The target is the polymer-forming cytoskeletal protein.

Target sequence: MKPKTINVTLLATGLVVQGDLILDHGMSAFALVSGSIISTAGLLHIGQGGMIKGKVQGEIVRIDGVVEGDVHAREMLEINGVVKGNVYYCGTIRLGPHAALNGQLKRVPRELTIEAPTAGAPLTDDTNTTALPTS

Starting binder sequence: DDYLEIKDDDDGYITISNSAGSIIKLNLPDAKNKDNYSFNLEKNKDGKILTLEIEYEKEDKKSGEIKKYSRTYRIITKDDKLYYEYSDKKQ

Here is the predicted structure of the unmutated complex.
Amino acid sequence: MKPKTINVTLLATGLVVQGDLILDHGMSAFALVSGSIISTAGLLHIGQGGMIKGKVQGEIVRIDGVVEGDVHAREMLEINGVVKGNVYYCGTIRLGPHAALNGQLKRVPRELTIEAPTAGAPLTDDTNTTALPTS
Amino acid sequence: DDYLEIKDDDDGYITISNSAGSIIKLNLPDAKNKDNYSFNLEKNKDGKILTLEIEYEKEDKKSGEIKKYSRTYRIITKDDKLYYEYSDKKQ
């Protein structure tokens, strides 16, 4: 029997990052990050003492530190620290007793909105008939 | 853990629960427009207050005009039980 490997990136206290972080697994960030953090899977945890100046986006997001920027969470969001920005969530939000939000909390539908279809469908024959604008 | 949990099950209600198992359901006056509400967290010296503000629209039956309203829920925890009150304002 093979044990499952859990990938978690740790950004320890004292680290300073300038730039965006994009990952496909979980993270615990106790560092200062000037940039966005985008995770496609796992828990994105902003630890107590961590500060993110930029967007935080993940599936399951837990904020114990400070985020100065917008937060996007598609599955679950837990706020125990400070968010200065708008929060876009889907599913469940959990608010700790000391949570602070300086911004609006907006629900986003779980279902990914597909862009409107491109109107490049074939036209009848080769006449360049311009469709009248519809509105 | 001492938390509030907020769920929107797309059934016209917002469900709020706490770690003690207390549950309340708050009606969304216009369930068709789910982008018209926001939450604010307020704390005062007397306790924890979660405020939910919902902007919604109603057609005035006499004029046919679309009028805008705001409903504000205040969610209060007392002895590990959740309570709420609300008020409506015409905008």
């Amino acid at each position: 029997m093979k044990p499952k490997t859990i990938n978690v990136t740790l950004l320890a206290t004292g680290l300073v990052v300038q730039g965006d972080l994009i990952l496909d697994h979980g993270m615990s960030a106790f560092a200062l990050v000037s940039g966005s953090i985008i995770s496609t899977a796992g828990l994105l945890h902003i630890g107590q003492g961590g500060m993110i100046k930029g967007k935080v986006q993940g599936e399951i997001v837990r904020i114990d530190g400070v985020v100065e920027g917008d937060v996007h969470a598609r599955e679950m969001l837990e706020i125990n620290g400070v968010v200065k920005g708008n929060v876009y969530y889907c599913g469940t939000i959990r608010l700790g007793p000391h949570a602070a939000l300086n911004g609006q909390l907006k629900r986003v539908p779980r279902e990914l909105t597909i862009e409107a279809p491109t109107a490049g469908a074939p036209l009848t024959d080769d006449t360049n008939t311009t469709a009248l604008p519809t509105s | 853990d001492d938390y509030l949990e907020i769920k929107d099950d797309d059934d016209g209600y917002i469900t709020i629960s706490n770690s003690a198992g207390s549950i309340i359901k708050l009606n969304l006056p216009d369930a068709k427009n789910k982008d018209n509400y926001s939450f604010n967290l307020e704390k005062n010296k007397d306790g924890k207050i979660l405020t939910l503000e919902i902007e919604y629209e109603k057609e005035d039956k006499k004029s046919g005009e679309i009028k805008k309203y705001s409903r504000t829920y205040r969610i209060i925890t007392k002895d590990d039980k959740l309570y709420y009150e609300y008020s409506d304002k015409k905008q």

All structures and binding effects described here are predicted by computer, and none has been measured in a lab.

What happens when the binder takes on I6F and S38D? I6, on strand 1, makes a backbone hydrogen bond with target I93 and rests against target L95, while S38, on strand 4, touches target Q104. The variant is predicted to bind far worse than the starting design, which stays the baseline. No reliable binding arrangement emerges. Phenylalanine may crowd the paired strands, though the new charge could also matter.

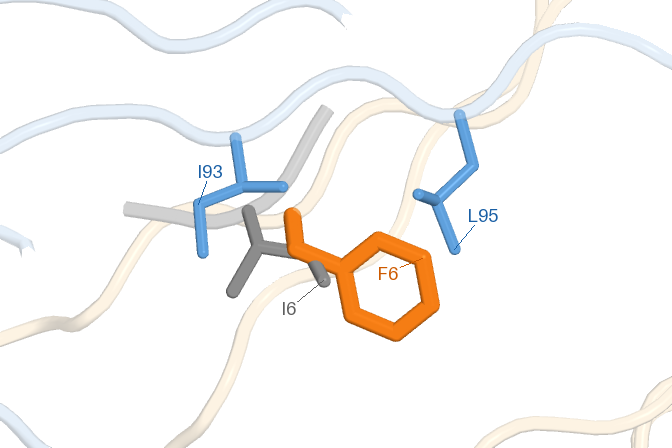
I6F beside target I93 and L95, with the old side chain in gray, the new one in orange and target residues in blue. In every panel, a dashed line is a polar contact in that particular model; the text follows the consensus of the predictions, so the two can differ.

How do Y3R, L4F, D8V and L41E fare together? Binder Y3 lies against target R94, L4 pairs its backbone with target L95, D8 forms a salt bridge with target R107, and L41 touches target L95 and A99. Predicted binding is greatly reduced, and the binder cannot be placed with confidence. Plausible causes include removing the charge that faces R107 and putting glutamate beside nonpolar L95.

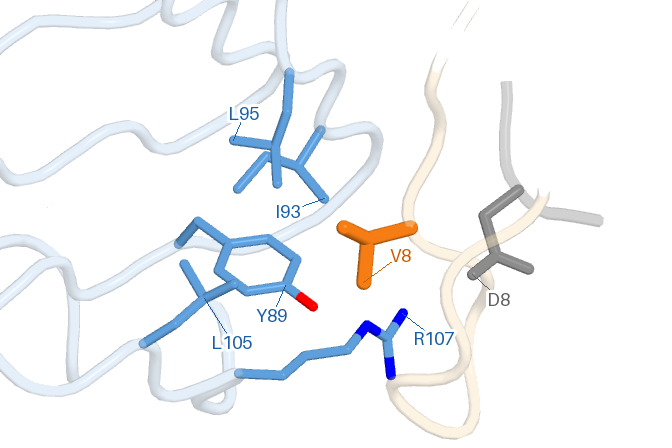
D8V with target Y89, I93, L95, L105 and R107.

What about K34L, L50P, R74W and I76D? Binder K34 sits near the like charge of target R107, L50 touches target L95, and the other two have no lasting contact. This variant ranks far lower, with no dependable complex. Proline lacks the backbone NH used in strand pairing, so damage to binder strand 5 could outweigh any relief from charge repulsion.

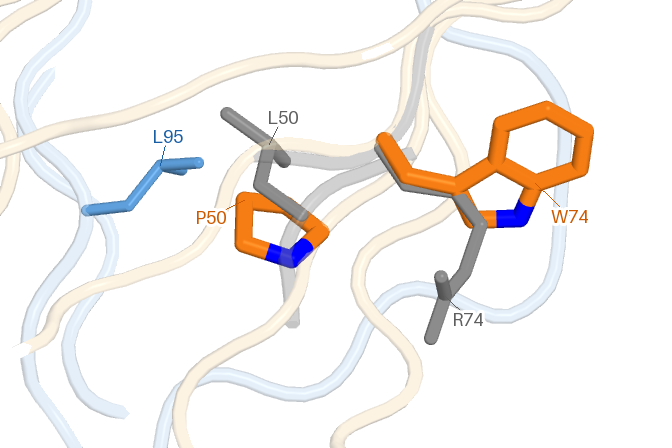
R74W and L50P, overlaid on the earlier design's pose, with target L95.

What do the tyrosines of L4Y and I6Y do? The original residues pair with the backbones of target L95 and I93, respectively, and I6 also leans on L95. The predicted effect is strongly negative, and the binder's position becomes uncertain. Tyrosine can make the same backbone bonds, so the trouble may be fitting its large ring.

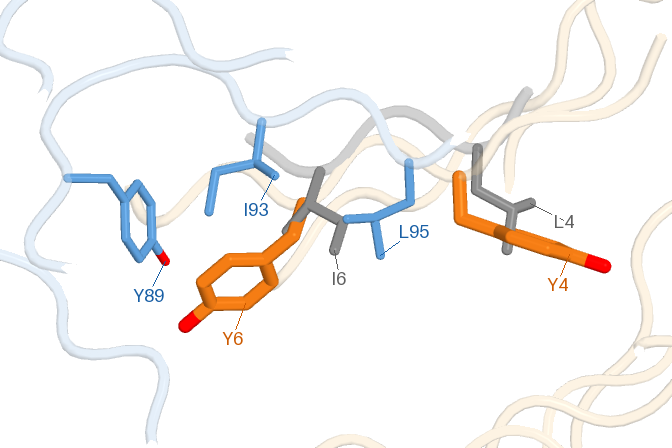
I6Y and L4Y, overlaid on the earlier design's pose, with target Y89, I93 and L95.

How does strand 5 respond to K48Y and L50I? Binder K48 rests on target P97, and L50 on target L95. The variant is predicted to bind better and becomes the baseline. Y48 now lies against L95 and hydrogen-bonds to the backbone of target G96, while I50 has no steady contact. Elsewhere, binder D2 meets P97, I6 settles against target I93, and Y37 pairs its backbone with target R107, although contacts with target Q104 and A99 are lost. Tyrosine plausibly suits a patch offering both a leucine and exposed backbone, but either substitution could be responsible.

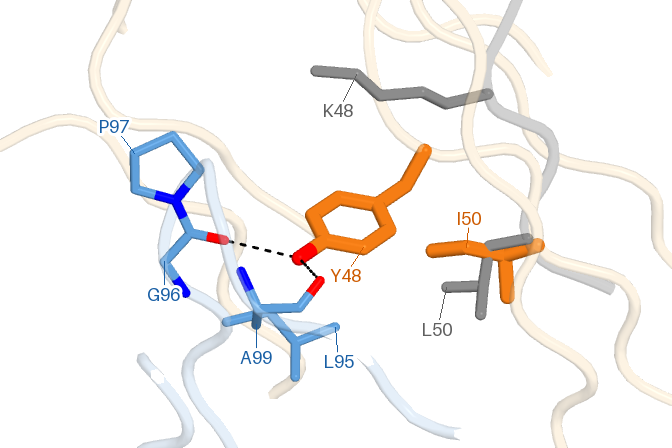
K48Y and L50I with target L95, G96, P97 and A99, the old binder overlaid on the new pose.

Where do Y3L and N40Y lead? Binder Y3 lies along target R94, and N40 only grazes target Q104. The pair comes out behind in the prediction. L3 still touches R94, as does binder E5, while Y40 finds no lasting partner. An aromatic ring may suit arginine's flat, charged end better than leucine does.

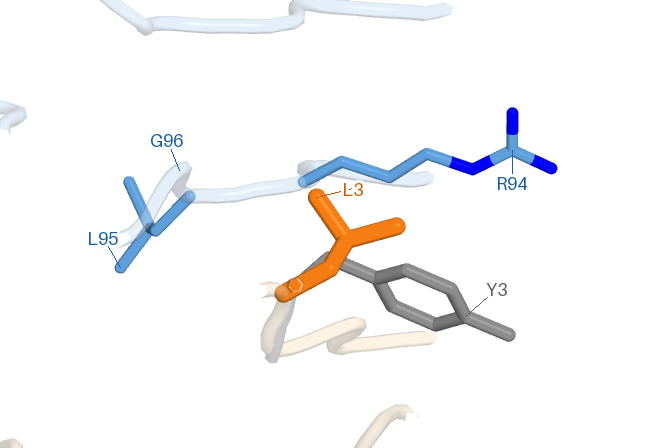
Y3L with target R94, L95 and G96, the old binder overlaid on the new pose.

What is the effect of D35Y, N36Q, F39I and Y48Q? Binder D35 bonds through its backbone to target R107, and N36 brushes target R107 through P109. Binder F39 sits against target Y89 and L105 and pairs with the latter's backbone, while Y48 engages target L95 and G96. The variant ranks much lower. The binder shifts, Y35 loses contact, and I39 keeps only its packing against L105. Q48 bonds to the target backbone but leaves L95, so reduced nonpolar contact may be part of the cost.

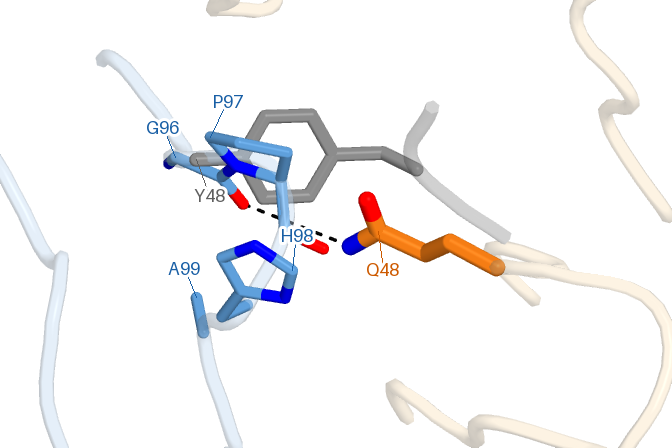
Y48Q with target G96, P97, H98 and A99, the old binder overlaid on the new pose.

How do L4I and Y37P compare with the baseline? Binder L4 and Y37 meet target L95 and R107, respectively, through both packing and backbone pairing. Predicted binding is reduced. In a shifted pose, I4 keeps only the pairing and P37 only the packing. Proline cannot donate a backbone hydrogen bond, which probably explains the lost link to R107.

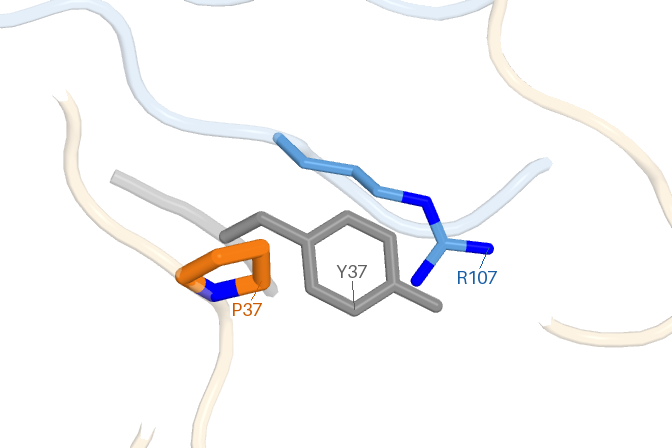
Y37P next to target R107.

What follows from E5T and Y48K? Binder E5 touches target T92 and forms a salt bridge with target R94, while Y48 covers target L95 and bonds to G96. The variant falls far behind in the prediction. The binder moves, T5 offers R94 a hydrogen bond without the opposite charge, and K48 makes no steady contact. Both losses may matter, and a new salt bridge from binder D10 to target R107 does not make up the difference.

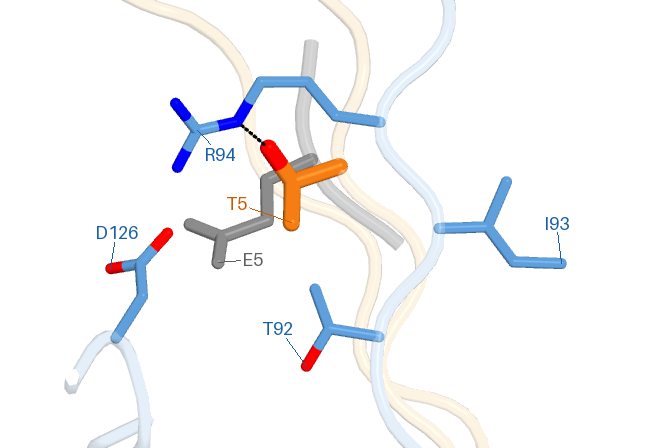
E5T with target T92, I93, R94 and D126, the old binder overlaid on the new pose.

What happens with the conservative substitutions L4I and L41M? Both binder leucines touch target L95, and L4 also pairs with its backbone. The predicted effect is large and negative. The pose changes, with M41 reaching target L95 and A99 and binder F39 also meeting L95, while binder I4 and Y48 no longer pack there. The contacts do not clearly explain so large a drop, though side-chain shape may matter here.

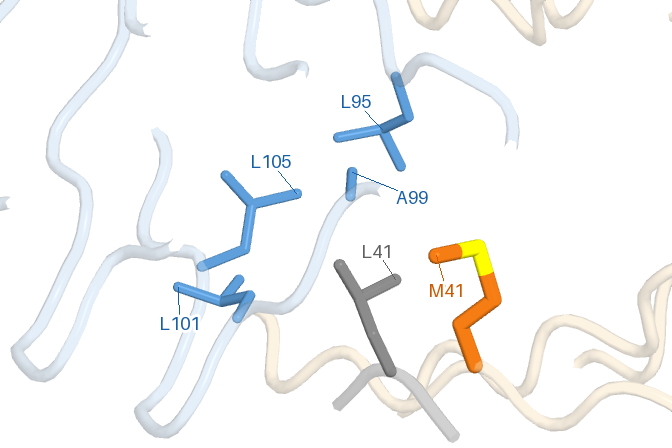
L41M among target L95, A99, L101 and L105.

How do F39M and Y48F play out? Binder F39 contacts target Y89 and L105, and Y48 lies on target L95 while hydrogen-bonding to G96. This variant ranks higher and becomes the baseline. The binder repositions, and its I6 stops packing against target I93. M39 keeps both neighbors and the backbone pairing with L105, while F48 rests against L95 and G96. Flexible methionine may fit its site more comfortably, and the hydrogen bond at 48 seems dispensable in this combination.

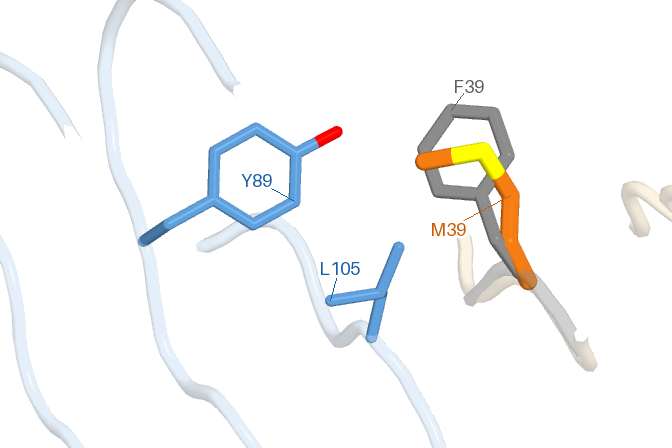
F39M with target Y89 and L105, the old binder overlaid on the new pose.

What do I6N and Y83M bring? Binder I6 pairs with the backbone of target I93, and Y83 only skims target T130 and L132. The variant is predicted to bind much worse, and no trustworthy pose is found. Asparagine is polar and favors strands less than isoleucine does, so it may unsettle strand 1, though Y83M could contribute.

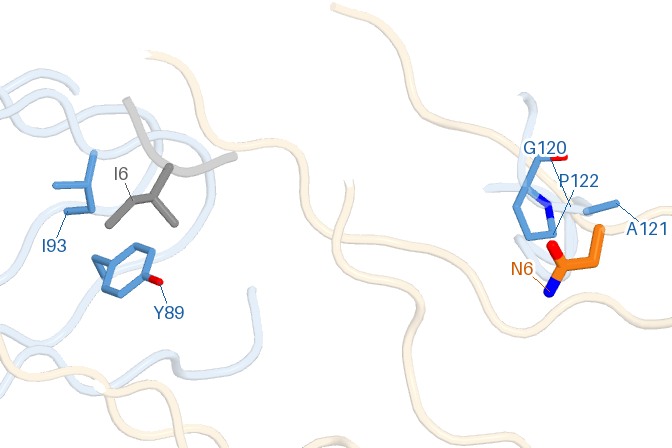
I6N, overlaid on the earlier design's pose, with target Y89, I93, G120, A121 and P122.

What if threonine enters twice, as E5T and F48T? Binder E5 touches target T92 and pairs its charge with target R94, while F48 covers target L95 and G96. Predicted binding drops sharply. In the shifted complex, T5 only brushes the target, T48 has no steady contact, and binder Y37 loses its backbone bond with target R107. Short, neutral threonine probably replaces neither the charge nor the ring.

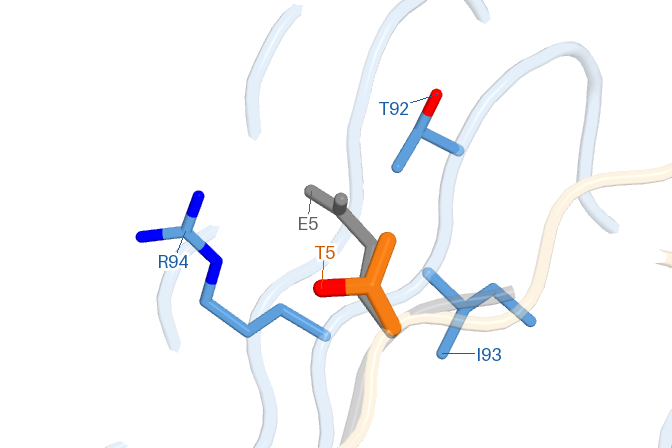
E5T beside target T92, I93 and R94.

How does the combination of P29G, F48Y, R74K and E85Y do? Binder P29 has no lasting contact, F48 lies on target L95 and G96, and E85 touches target L132, which R74 just grazes. The variant comes out ahead in the prediction, and all four substitutions join the baseline. Y48 keeps L95 and hydrogen-bonds to the backbones of target G96 and A99, while the other three make no steady contact. As the pose adjusts, binder I6 regains its packing against target I93 and D8 bonds to target G91. The added hydrogen bonds may help, but indirect effects of the other substitutions cannot be excluded.

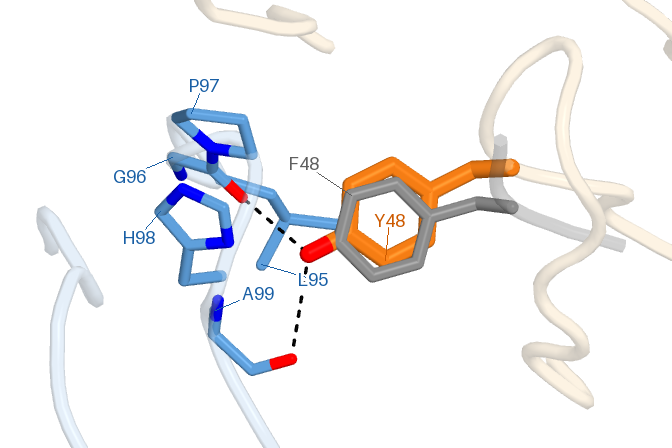
F48Y with target L95, G96, P97, H98 and A99.

What comes of I6L, D8M, D35N and L41F? Binder I6 engages target I93, D8 bonds to target G91 and R107, D35 also bonds to R107, and L41 touches target L95 and L105. The variant ranks far below the baseline, without a reliable placement. Methionine cannot keep D8's salt bridge, and the new shapes at 6 and 41 may fit poorly.

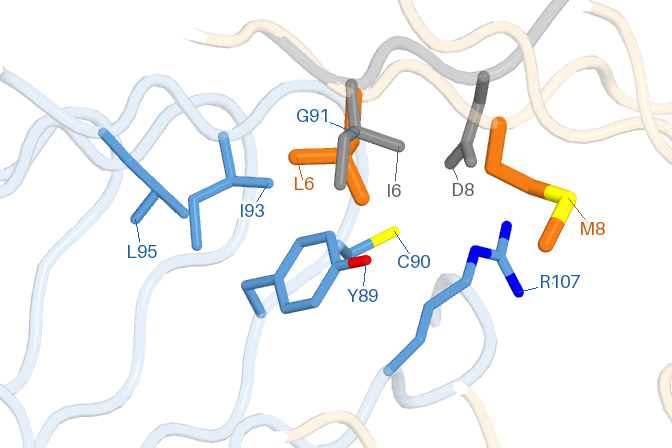
D8M and I6L with target Y89, C90, G91, I93, L95 and R107.

Which way do K7L and Y37F move the prediction? Binder K7 lightly touches target G91 and T92, and Y37 lies against target R107 and pairs with its backbone. The predicted effect is negative. F37 preserves both interactions and L7 settles on T92. Despite some gains elsewhere, binder I6 loses its packing with target I93 and D8 loses part of its contact with G91, so a less snug strand 1 may be the cause.

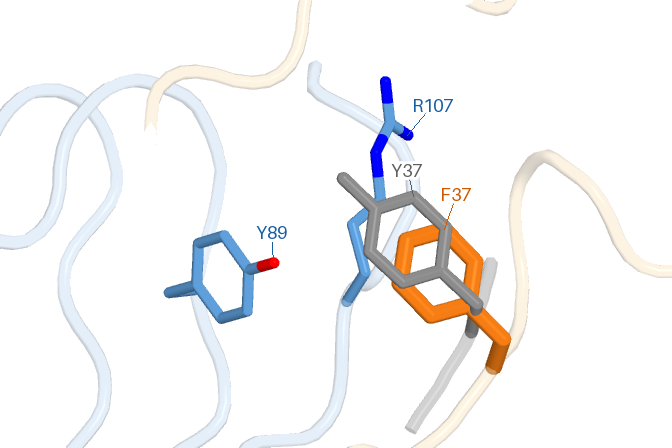
Y37F beside target Y89 and R107.

What about tyrosines through E5Y and D35Y? Binder E5 touches target T92 and forms the salt bridge with target R94, and D35's backbone bonds to target R107. The variant is predicted to bind far worse. The pose shifts, leaving Y5 against R94 with no salt bridge and Y35 only skimming target R107 through P109. Removing acidic residues near these arginines is a plausible cause.

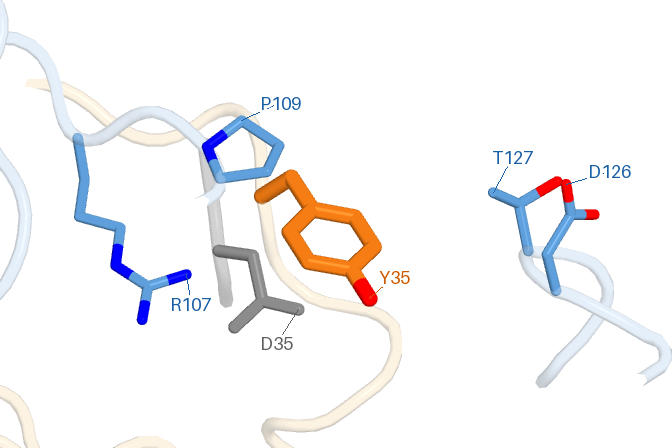
D35Y with target R107, P109, D126 and T127, the old binder overlaid on the new pose.

The best design overall carries P29G, F39M, K48Y, L50I, R74K and E85Y. It is predicted to bind far better than the starting design, with a confidently modelled interface.

Final binder sequence: DDYLEIKDDDDGYITISNSAGSIIKLNLGDAKNKDNYSMNLEKNKDGYIITLEIEYEKEDKKSGEIKKYSRTYKIITKDDKLYYYYSDKKQ

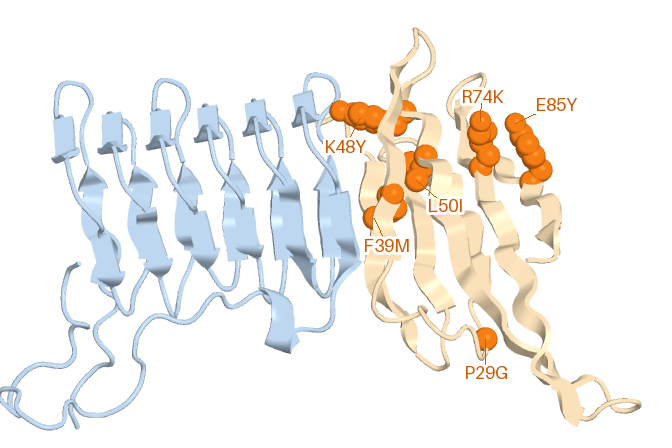
The final complex, with the target in pale blue, the binder in pale orange and side chains that differ from the start as orange spheres.

The predictions favor a binder that pairs backbones with two stretches of this target. Binder L4, I6 and D8 run along target L95, I93 and G91, while binder Y37 and M39 pair with target R107 and L105. Acidic side chains at binder positions 5 and 8 complement target R94 and R107. Binder Y3 and Y37 lie against those same arginines, and D35 adds a backbone bond to R107.

For nonpolar contact, the favored designs have methionine or phenylalanine at binder position 39, against target Y89 and L105, and leucine at 41, against target L95 and L105. At binder position 48 they have an aromatic ring on L95. Phenylalanine and tyrosine both serve, and tyrosine can also bond to the nearby target loop.

Because every variant combines substitutions, the warnings are patterns rather than isolated effects. The predictions favor keeping the binder's L4, I6 and L41, where even similar replacements appear only in lower-ranking variants. They also argue against proline in the binder's strands, losing the acids at 5, 8 and 35, and trading the ring at 48 for lysine, glutamine or threonine.